# Mutational analysis of a nanobody against a DDE-type integrase/transposase/recombinase

The target is a DDE-type integrase/transposase/recombinase from Actinomycetes.

Target sequence: MHDDPMQREFVTPAPNELWFSDITEHWTGEGKLYLCAVKDVFSNRIVDYSIDAQMTSSLAVSALNNAVLRRRDVAGCALHTDRGSPFRSRELQRALTGHRMTGSIGRDGA

Starting nanobody, numbered sequentially along its chain: QVQLQESGGGLVQAGGSLRLSCAASGNTDNIDLMGWYRQAPGKEREFVAAILYDGNPAYADSVKGRFTISRDNAKNTVYLQMNSLKPEDTAVYYCASIDGDYWGQGTQVTVSS

In silico complex, binder last:
């Protein structure tokens, strides 16, 4: 059983301190739709999202950039993600650094 | 559990308009990201539009400028205004709670030429 950080008791005292991101897959016949959402742990609301037919690093970077544009003042915010490959990319790490954010990746149980 | 019920489908002439509605009921904690998909007979289900709880919409390229997604959070209802309809818009339209992975039963839209 994977340790799912979203199922843990995350509590923060203010918005934009800890964000969680996850990618979901929707089966639509012969095609797949990947949705990357960014949630704020403070409110448990989706901050913003991205959608693509391909599960690449750009999917995750687009969701992050959309969320940052929405909230603006995010310096010091941590982004917690699962172990999926779009979240381990250099592109995402560069985007996090550019927004003065930090990243963490959930435990790899597979 | 969320139940989604679509309404507003029907037959319309090319160039016409329809407005679809999707009412969410039950446990509505997982309806932050709502959307519309469509599927014509024998074809793949196609993303049409999505909207976040606070209004941030997204559209497939094939419907941009013609379709508008909106929502009324007090009624837990999502709308799809479809203008300038074309015969290729003919499909069963499904409402979805994208983040909760719930689907409605679908409503038929038929655009005659």
């Amino acid at each position: 059983m994977h340790d799912d950080p979203m199922q843990r008791e995350f509590v923060t005292p203010a918005p934009n301190e800890l964000w969680f991101s996850d990618i979901t897959e929707h089966w639509t016949g012969e095609g797949k739709l990947y949705l990357c959402a960014v949630k704020d742990v403070f409110s448990n609301r989706i901050v913003d999202y991205s959608i693509d037919a391909q599960m690449t690093s750009s999917l995750a970077v687009s969701a992050l950039n959309n969320a940052v544009l929405r909230r603006r003042d995010v310096a010091g915010c941590a982004l917690h993600t699962d172990r999926g490959s779009p979240f381990r990319s250099r592109e995402l790490q560069r985007a996090l650094t550019g927004h003065r954010m930090t990243g963490s990746i959930g435990r790899d149980g597979a | 559990q969320v139940q989604l019920q679509e309404s507003g489908g029907g037959l319309v002439q090319a160039g016409g308009s329809l407005r679809l509605s999707c009412a969410a009921s039950g446990n509505t904690d997982n309806i932050d990201l709502m959307g519309w998909y469509r599927q014509a007979p024998g074809k793949e289900r196609e993303f049409v539009a999505a909207i976040l709880y606070d209004g941030n919409p997204a559209y497939a390229d094939s419907v941009k400028g013609r379709f508008t997604i909106s929502r009324d959070n007090a009624k837990n209802t999502v709308y799809l205004q479809m203008n300038s309809l074309k015969p290729e818009d003919t499909a069963v339209y499904y409402c979805a709670s994208i983040d909760g992975d719930y689907w409605g039963q679908g409503t038929q839209v038929t655009v005659s030429s």

All structures and changes in binding described here are computed predictions, not measurements.

## 1. D32L

D32L, in CDR1, gives a far poorer predicted binder than the starting design. D32 rests against target R45 and I46, forming a salt bridge with the former and a hydrogen bond to the backbone of the latter. Leucine can make neither bond, which may explain why no reliable binding mode emerges.

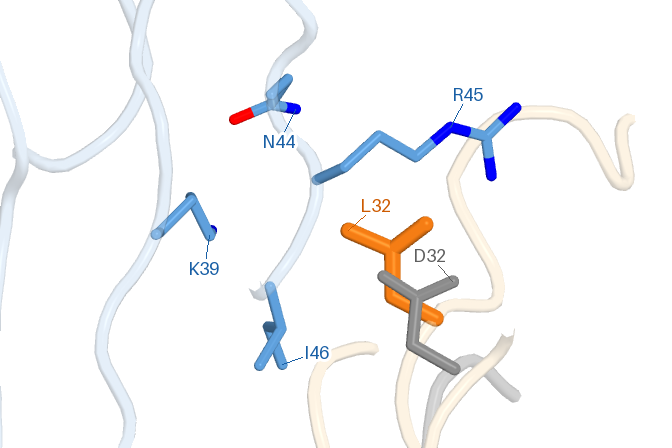
D32L, with the old side chain in gray, the new one in orange and target K39, N44, R45 and I46 in blue. Dashes in these pictures mark polar contacts in a single prediction; the text goes by what most predictions agree on, which may be fewer bonds.

## 2. A58K

A58K, in CDR2, is predicted to stabilize the complex and becomes the running best. Alanine contacts only target Y49. Lysine keeps that contact and adds a salt bridge to target D48, a likely source of the gain. Binder A50 and L52 also settle against Y49, and binder D101 hydrogen bonds to target H26.

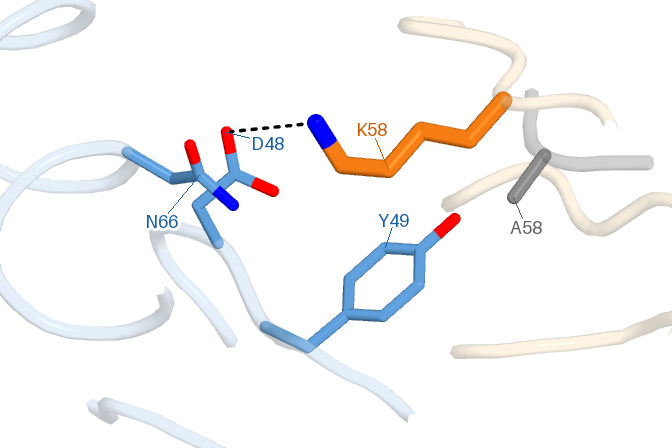
A58K beside target D48, Y49 and N66.

## 3. L33I+K58N

L33I+K58N is predicted to bind worse than the running best. In CDR1, residue 33 trades target L35 for I46 while staying on Y49. N58 also touches Y49 but cannot form the salt bridge to target D48. Either mutation could be responsible.

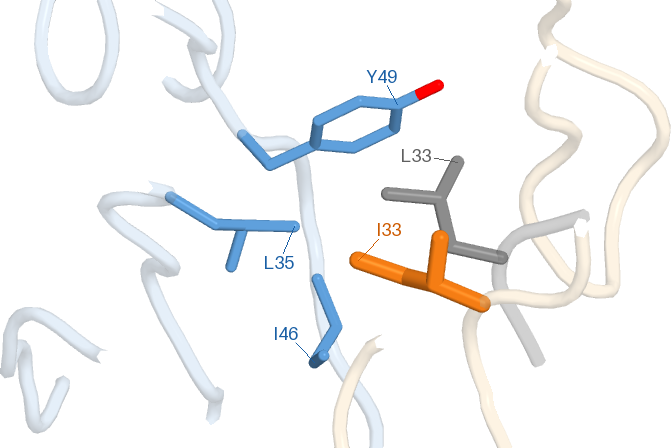
L33I with target L35, I46 and Y49.

## 4. D54S

D54S, in CDR2, is predicted to be deleterious. Aspartate forms a salt bridge with target R70, whereas the short, neutral serine holds no lasting contact with the target. Losing touch with the arginine is the probable cost.

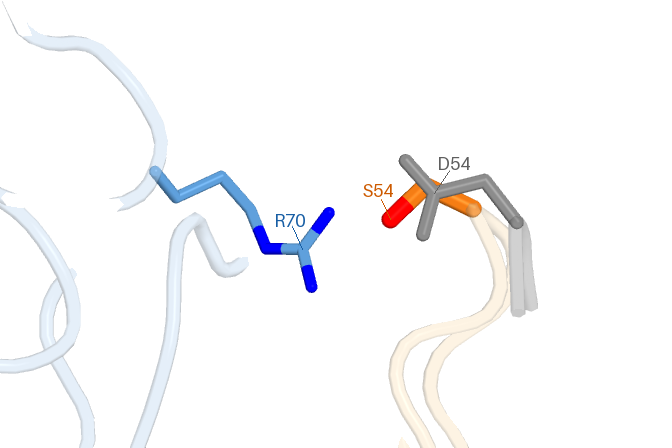
D54S and target R70.

## 5. I51D

I51D, in the binder's CDR2, is predicted to destabilize the complex severely. The isoleucine only grazes target Y49, the aspartate has no consistent partner, and the nanobody docks differently. So little direct contact is lost that the cause may be internal, with a charge replacing a hydrophobic side chain that supports the loop.

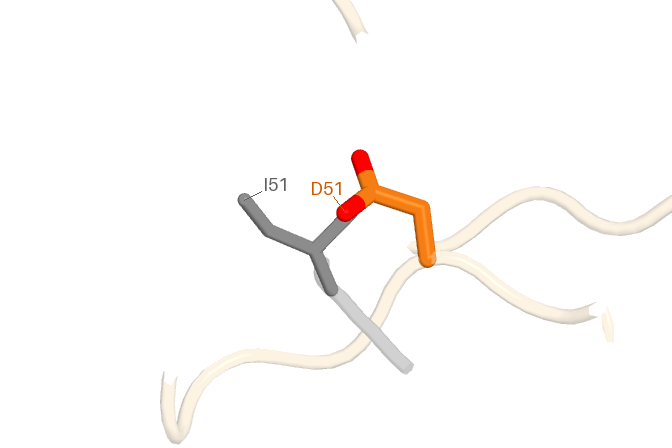
Binder mutation I51D, with no target residue near enough to draw.

## 6. K58L+D99L

K58L+D99L is a much poorer predicted binder. L58 lies against target Y49 and I51 but gives up the salt bridge to D48, while L99 in CDR3 adds target L35 to the I46 contact that aspartate made. Binder D101 loses its hydrogen bond to target H26. The added packing, with new contacts from binder Y37, F47 and N56, apparently fails to offset the polar losses.

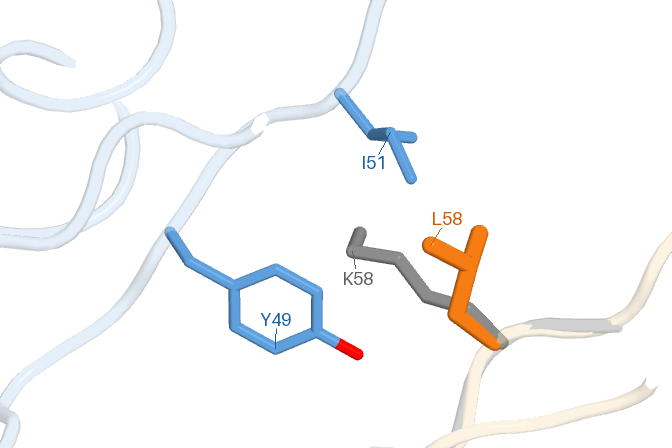
K58L near target Y49 and I51, with the old binder superposed on the new pose.

## 7. D54Q

With D54Q, the nanobody is predicted to bind worse. Glutamine hydrogen bonds to the backbone of target I46 instead of pairing with R70. Binder A50 gains a backbone hydrogen bond to target Y49, while binder D101 loses its bond to target H26. As with serine, the result suggests that residue 54 is most useful when it engages R70.

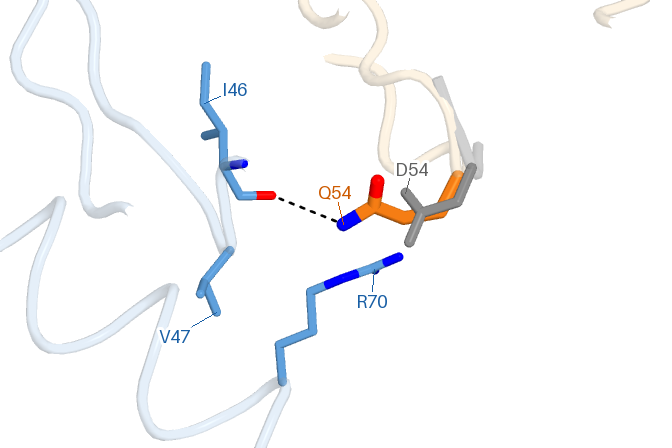
D54Q with target I46, V47 and R70.

## 8. L52I

L52I, in CDR2, is predicted to be neutral. Both isomers sit against target I46 and Y49. Nearby changes seem to cancel: binder A50 and N56 gain backbone hydrogen bonds to Y49, while binder D54 and D101 lose their bonds to target R70 and H26, respectively. Leucine is retained.

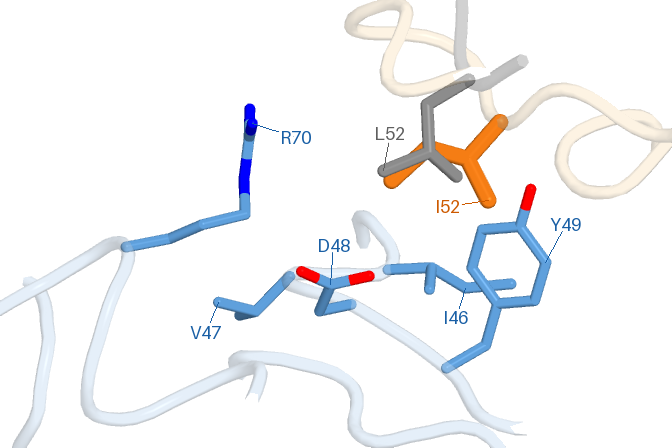
L52I among target I46, V47, D48, Y49 and R70.

## 9. Y53W

Y53W, also in CDR2, leaves predicted binding about the same and is not carried forward. Tryptophan leans on target R45 as tyrosine does and adds a hydrogen bond to the backbone of target I46. Neither that bond nor the larger ring brings an evident advantage.

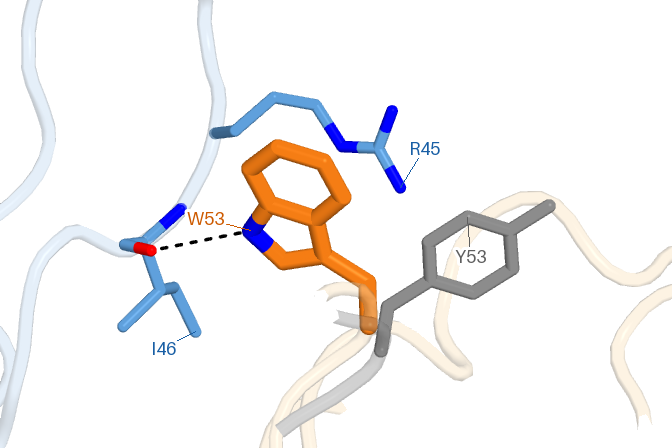
Y53W beside target R45 and I46.

## 10. K58M

K58M is predicted to be strongly deleterious. Methionine resembles lysine in length and contacts target Y49 and I51, but has no charge to pair with D48. Binder L52 also leaves Y49, and binder I98 loses a backbone hydrogen bond to target H26. Together with design 6, this suggests that hydrophobic bulk at position 58 is a poor substitute for the salt bridge.

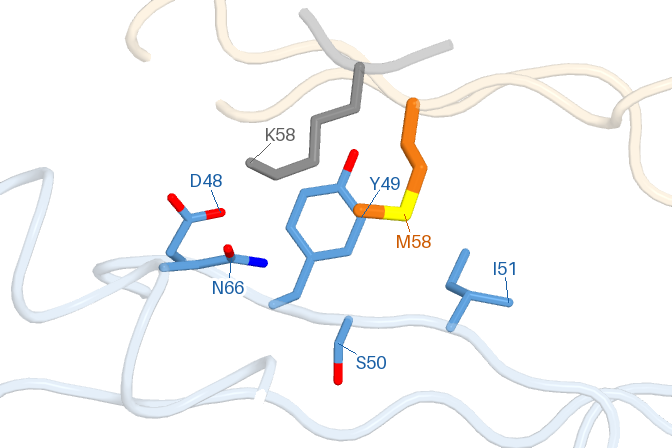
K58M with target D48, Y49, S50, I51 and N66.

## 11. Y53I

Y53I is predicted to bind about as well as the running best, which still carries only A58K. Isoleucine takes over the contact with target R45, so an aromatic ring seems unnecessary. The salt bridge from binder D32 to R45 and the hydrogen bond from binder D101 to target H26 disappear without a clear penalty.

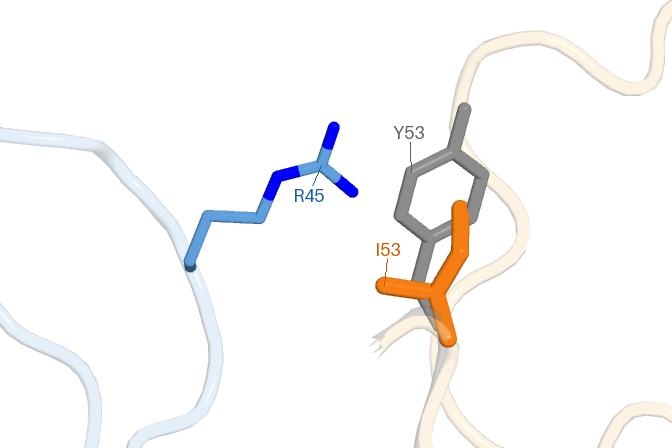
Y53I and target R45.

## 12. D54N+K58G

D54N+K58G is a better predicted binder and becomes the running best. N54 gives up the salt bridge but, unlike serine or glutamine, stays against target R70. G58 replaces the side-chain contacts of lysine with a backbone hydrogen bond to target Y49.

The nanobody shifts, bringing its L33 onto target I46 and its Y37 into a hydrogen bond with target H26, at the expense of some packing against target L33, Y49 and I51. Glycine may permit a backbone approach that makes the D48 salt bridge dispensable, although the contributions of the two mutations cannot be separated.

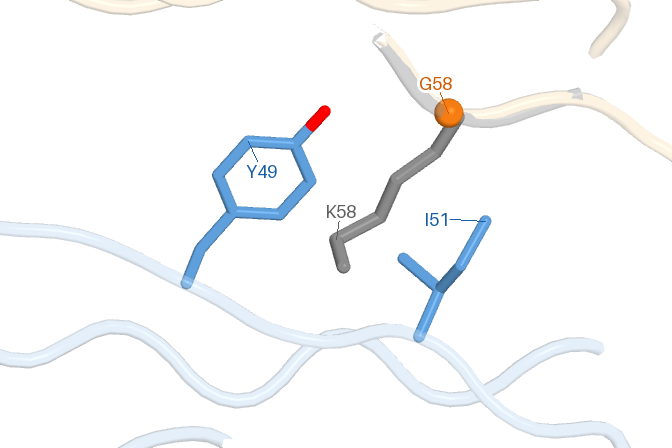
K58G near target Y49 and I51, with the old binder superposed on the new pose.

## 13. D29N

D29N, in CDR1, is predicted to be neutral and is not retained. Aspartate only brushes target R45, and asparagine makes no persistent contact, so the charge at this peripheral position probably contributes little.

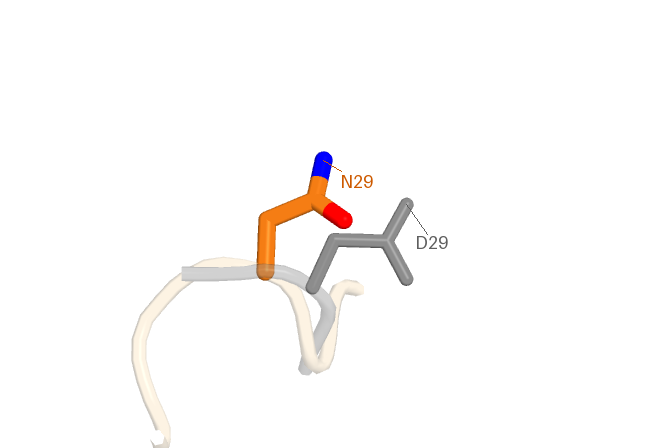
D29N, with no target residue near enough to draw.

## 14. D32W+P57N

D32W+P57N is predicted to bind far worse. In the running best, D32 engages target R45 and I46, and P57 in CDR2 makes a backbone hydrogen bond to target Y49. The mutant cannot be placed on the target with confidence. Design 1 suggests that losing D32 could suffice, though replacing proline may also loosen CDR2.

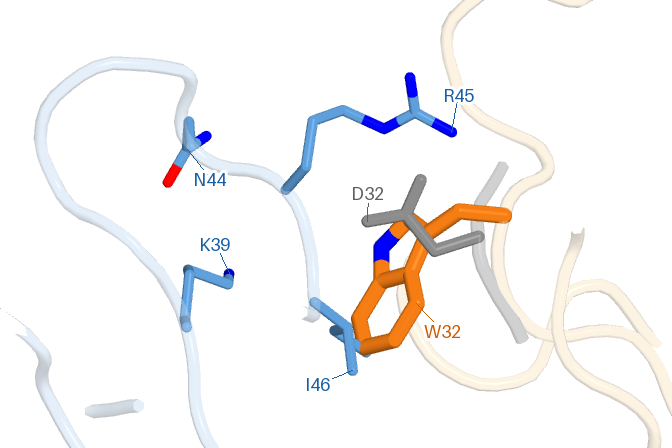
D32W overlaid on the earlier pose, with target K39, N44, R45 and I46.

## 15. P57L+I98D

P57L+I98D is predicted to destabilize the complex greatly. The ring of P57 may hold the backbone in position to bond with target Y49, while I98 in CDR3 lightly touches target H26 and L35, where a charge could be unwelcome. Without a dependable model of the mutant complex, both explanations remain tentative.

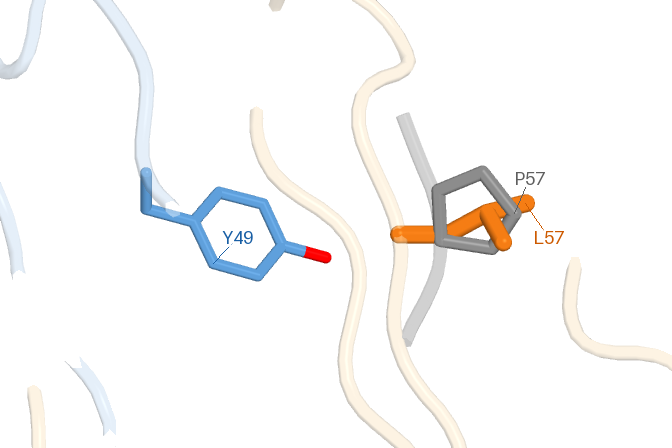
P57L overlaid on the earlier pose, with target Y49.

## 16. D32E+N56M

D32E+N56M is a far poorer predicted binder, and its placement is uncertain. Glutamate keeps the charge of D32, but its extra length may spoil the fit against target R45 and I46. Methionine cannot reproduce the side-chain hydrogen bonds that N56, in CDR2, makes to target D48 and R70. Either change could account for the loss.

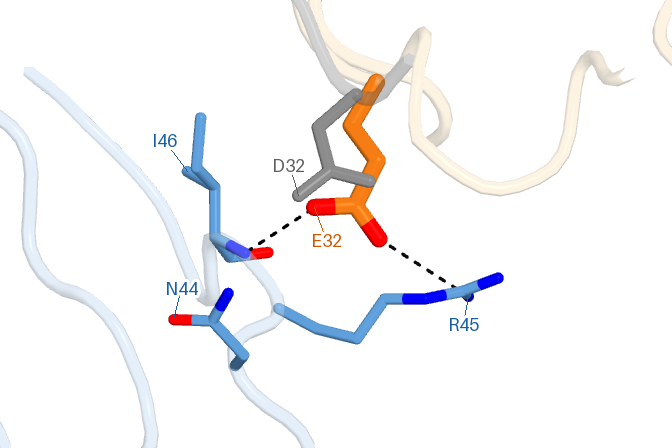
D32E with target N44, R45 and I46.

## 17. L52F

L52F is predicted to be highly deleterious. Leucine nestles among target I46, D48 and Y49, whereas phenylalanine yields no convincing docked structure. Since isoleucine is tolerated in design 8, the site probably accepts a medium aliphatic side chain but lacks room for a rigid ring.

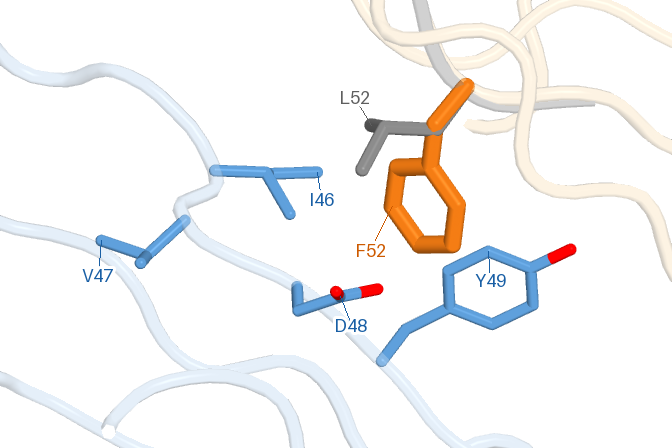
L52F overlaid on the earlier pose, with target I46, V47, D48 and Y49.

## 18. Y53D

Y53D is predicted to be beneficial and joins the running best. Tyrosine lies against target R45 and hydrogen bonds to the I46 backbone, whereas aspartate forms salt bridges with target R45 and R70. Charge complementarity would explain why it helps where tryptophan and isoleucine do not. Binder D32 cedes its salt bridge to R45, while binder D29 gains a backbone hydrogen bond to that residue and binder N54 bonds to target D48.

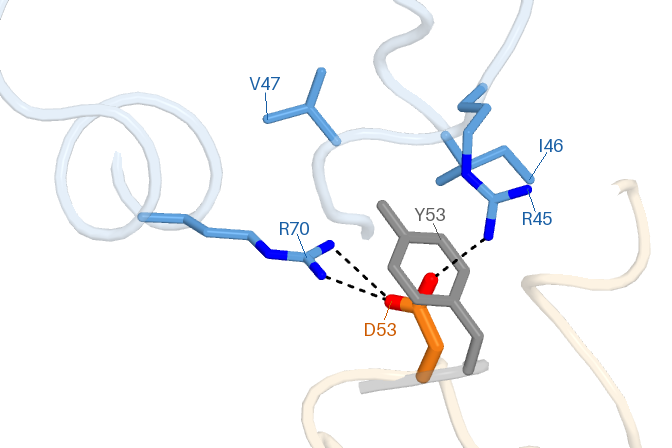
Y53D with target R45, I46, V47 and R70.

## 19. I31P+N56D

I31P+N56D is predicted to bind worse. In CDR1, residue 31 only skims target R45 before and after. D56 keeps the backbone hydrogen bond to target Y49 and gains a salt bridge to R70, but puts a negative charge beside target D48, the former partner of asparagine. Binder N54 also loses its bond to D48. Repulsion is a plausible cause, although proline may contribute by reshaping CDR1, where D29 loses its bond to R45 and D32 regains its salt bridge.

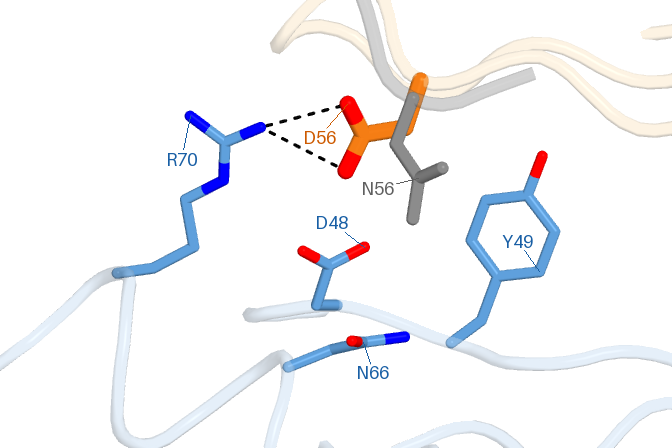
N56D among target D48, Y49, N66 and R70.

## The final design and what the target favors

The best design overall is design 18, which carries Y53D+D54N+K58G. It is predicted to bind far better than the starting nanobody, and its interface is modelled with confidence.

Final sequence: QVQLQESGGGLVQAGGSLRLSCAASGNTDNIDLMGWYRQAPGKEREFVAAILDNGNPGYADSVKGRFTISRDNAKNTVYLQMNSLKPEDTAVYYCASIDGDYWGQGTQVTVSS

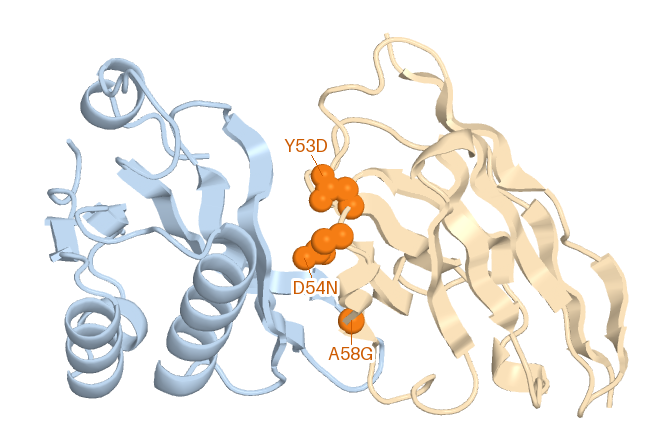
The final complex, with the target in pale blue, the binder in pale orange and side chains that differ from the start as orange spheres.

The predictions favor a binder that follows the target strand from R45 to Y49. Binder A50, N56 and G58 make backbone hydrogen bonds to Y49, while medium aliphatic side chains at binder positions 33 and 52 cover target I46 and Y49. Aspartate is preferred at position 32, probably for its fit and its hydrogen bond to the I46 backbone, since its salt bridge proves dispensable. Framework residues Y37, E46, F47 and A60 extend the interface over target H26 to G29, though their preferences are untested.

Around this core, the models favor aspartate at binder position 53 to pair with target R45 and R70, a residue at 54 that stays in contact with R70, and a neutral hydrogen bond donor at 56 facing target D48. Position 58 does best as glycine, in combination with N54, and otherwise as a lysine that reaches D48.

The predictions disfavor hydrophobic bulk at binder positions 32 and 58, an aromatic ring at 52 and aspartate at 51. Replacing P57 or placing an acid at 56 or 98 also looks unfavorable, although that evidence comes only from paired mutations.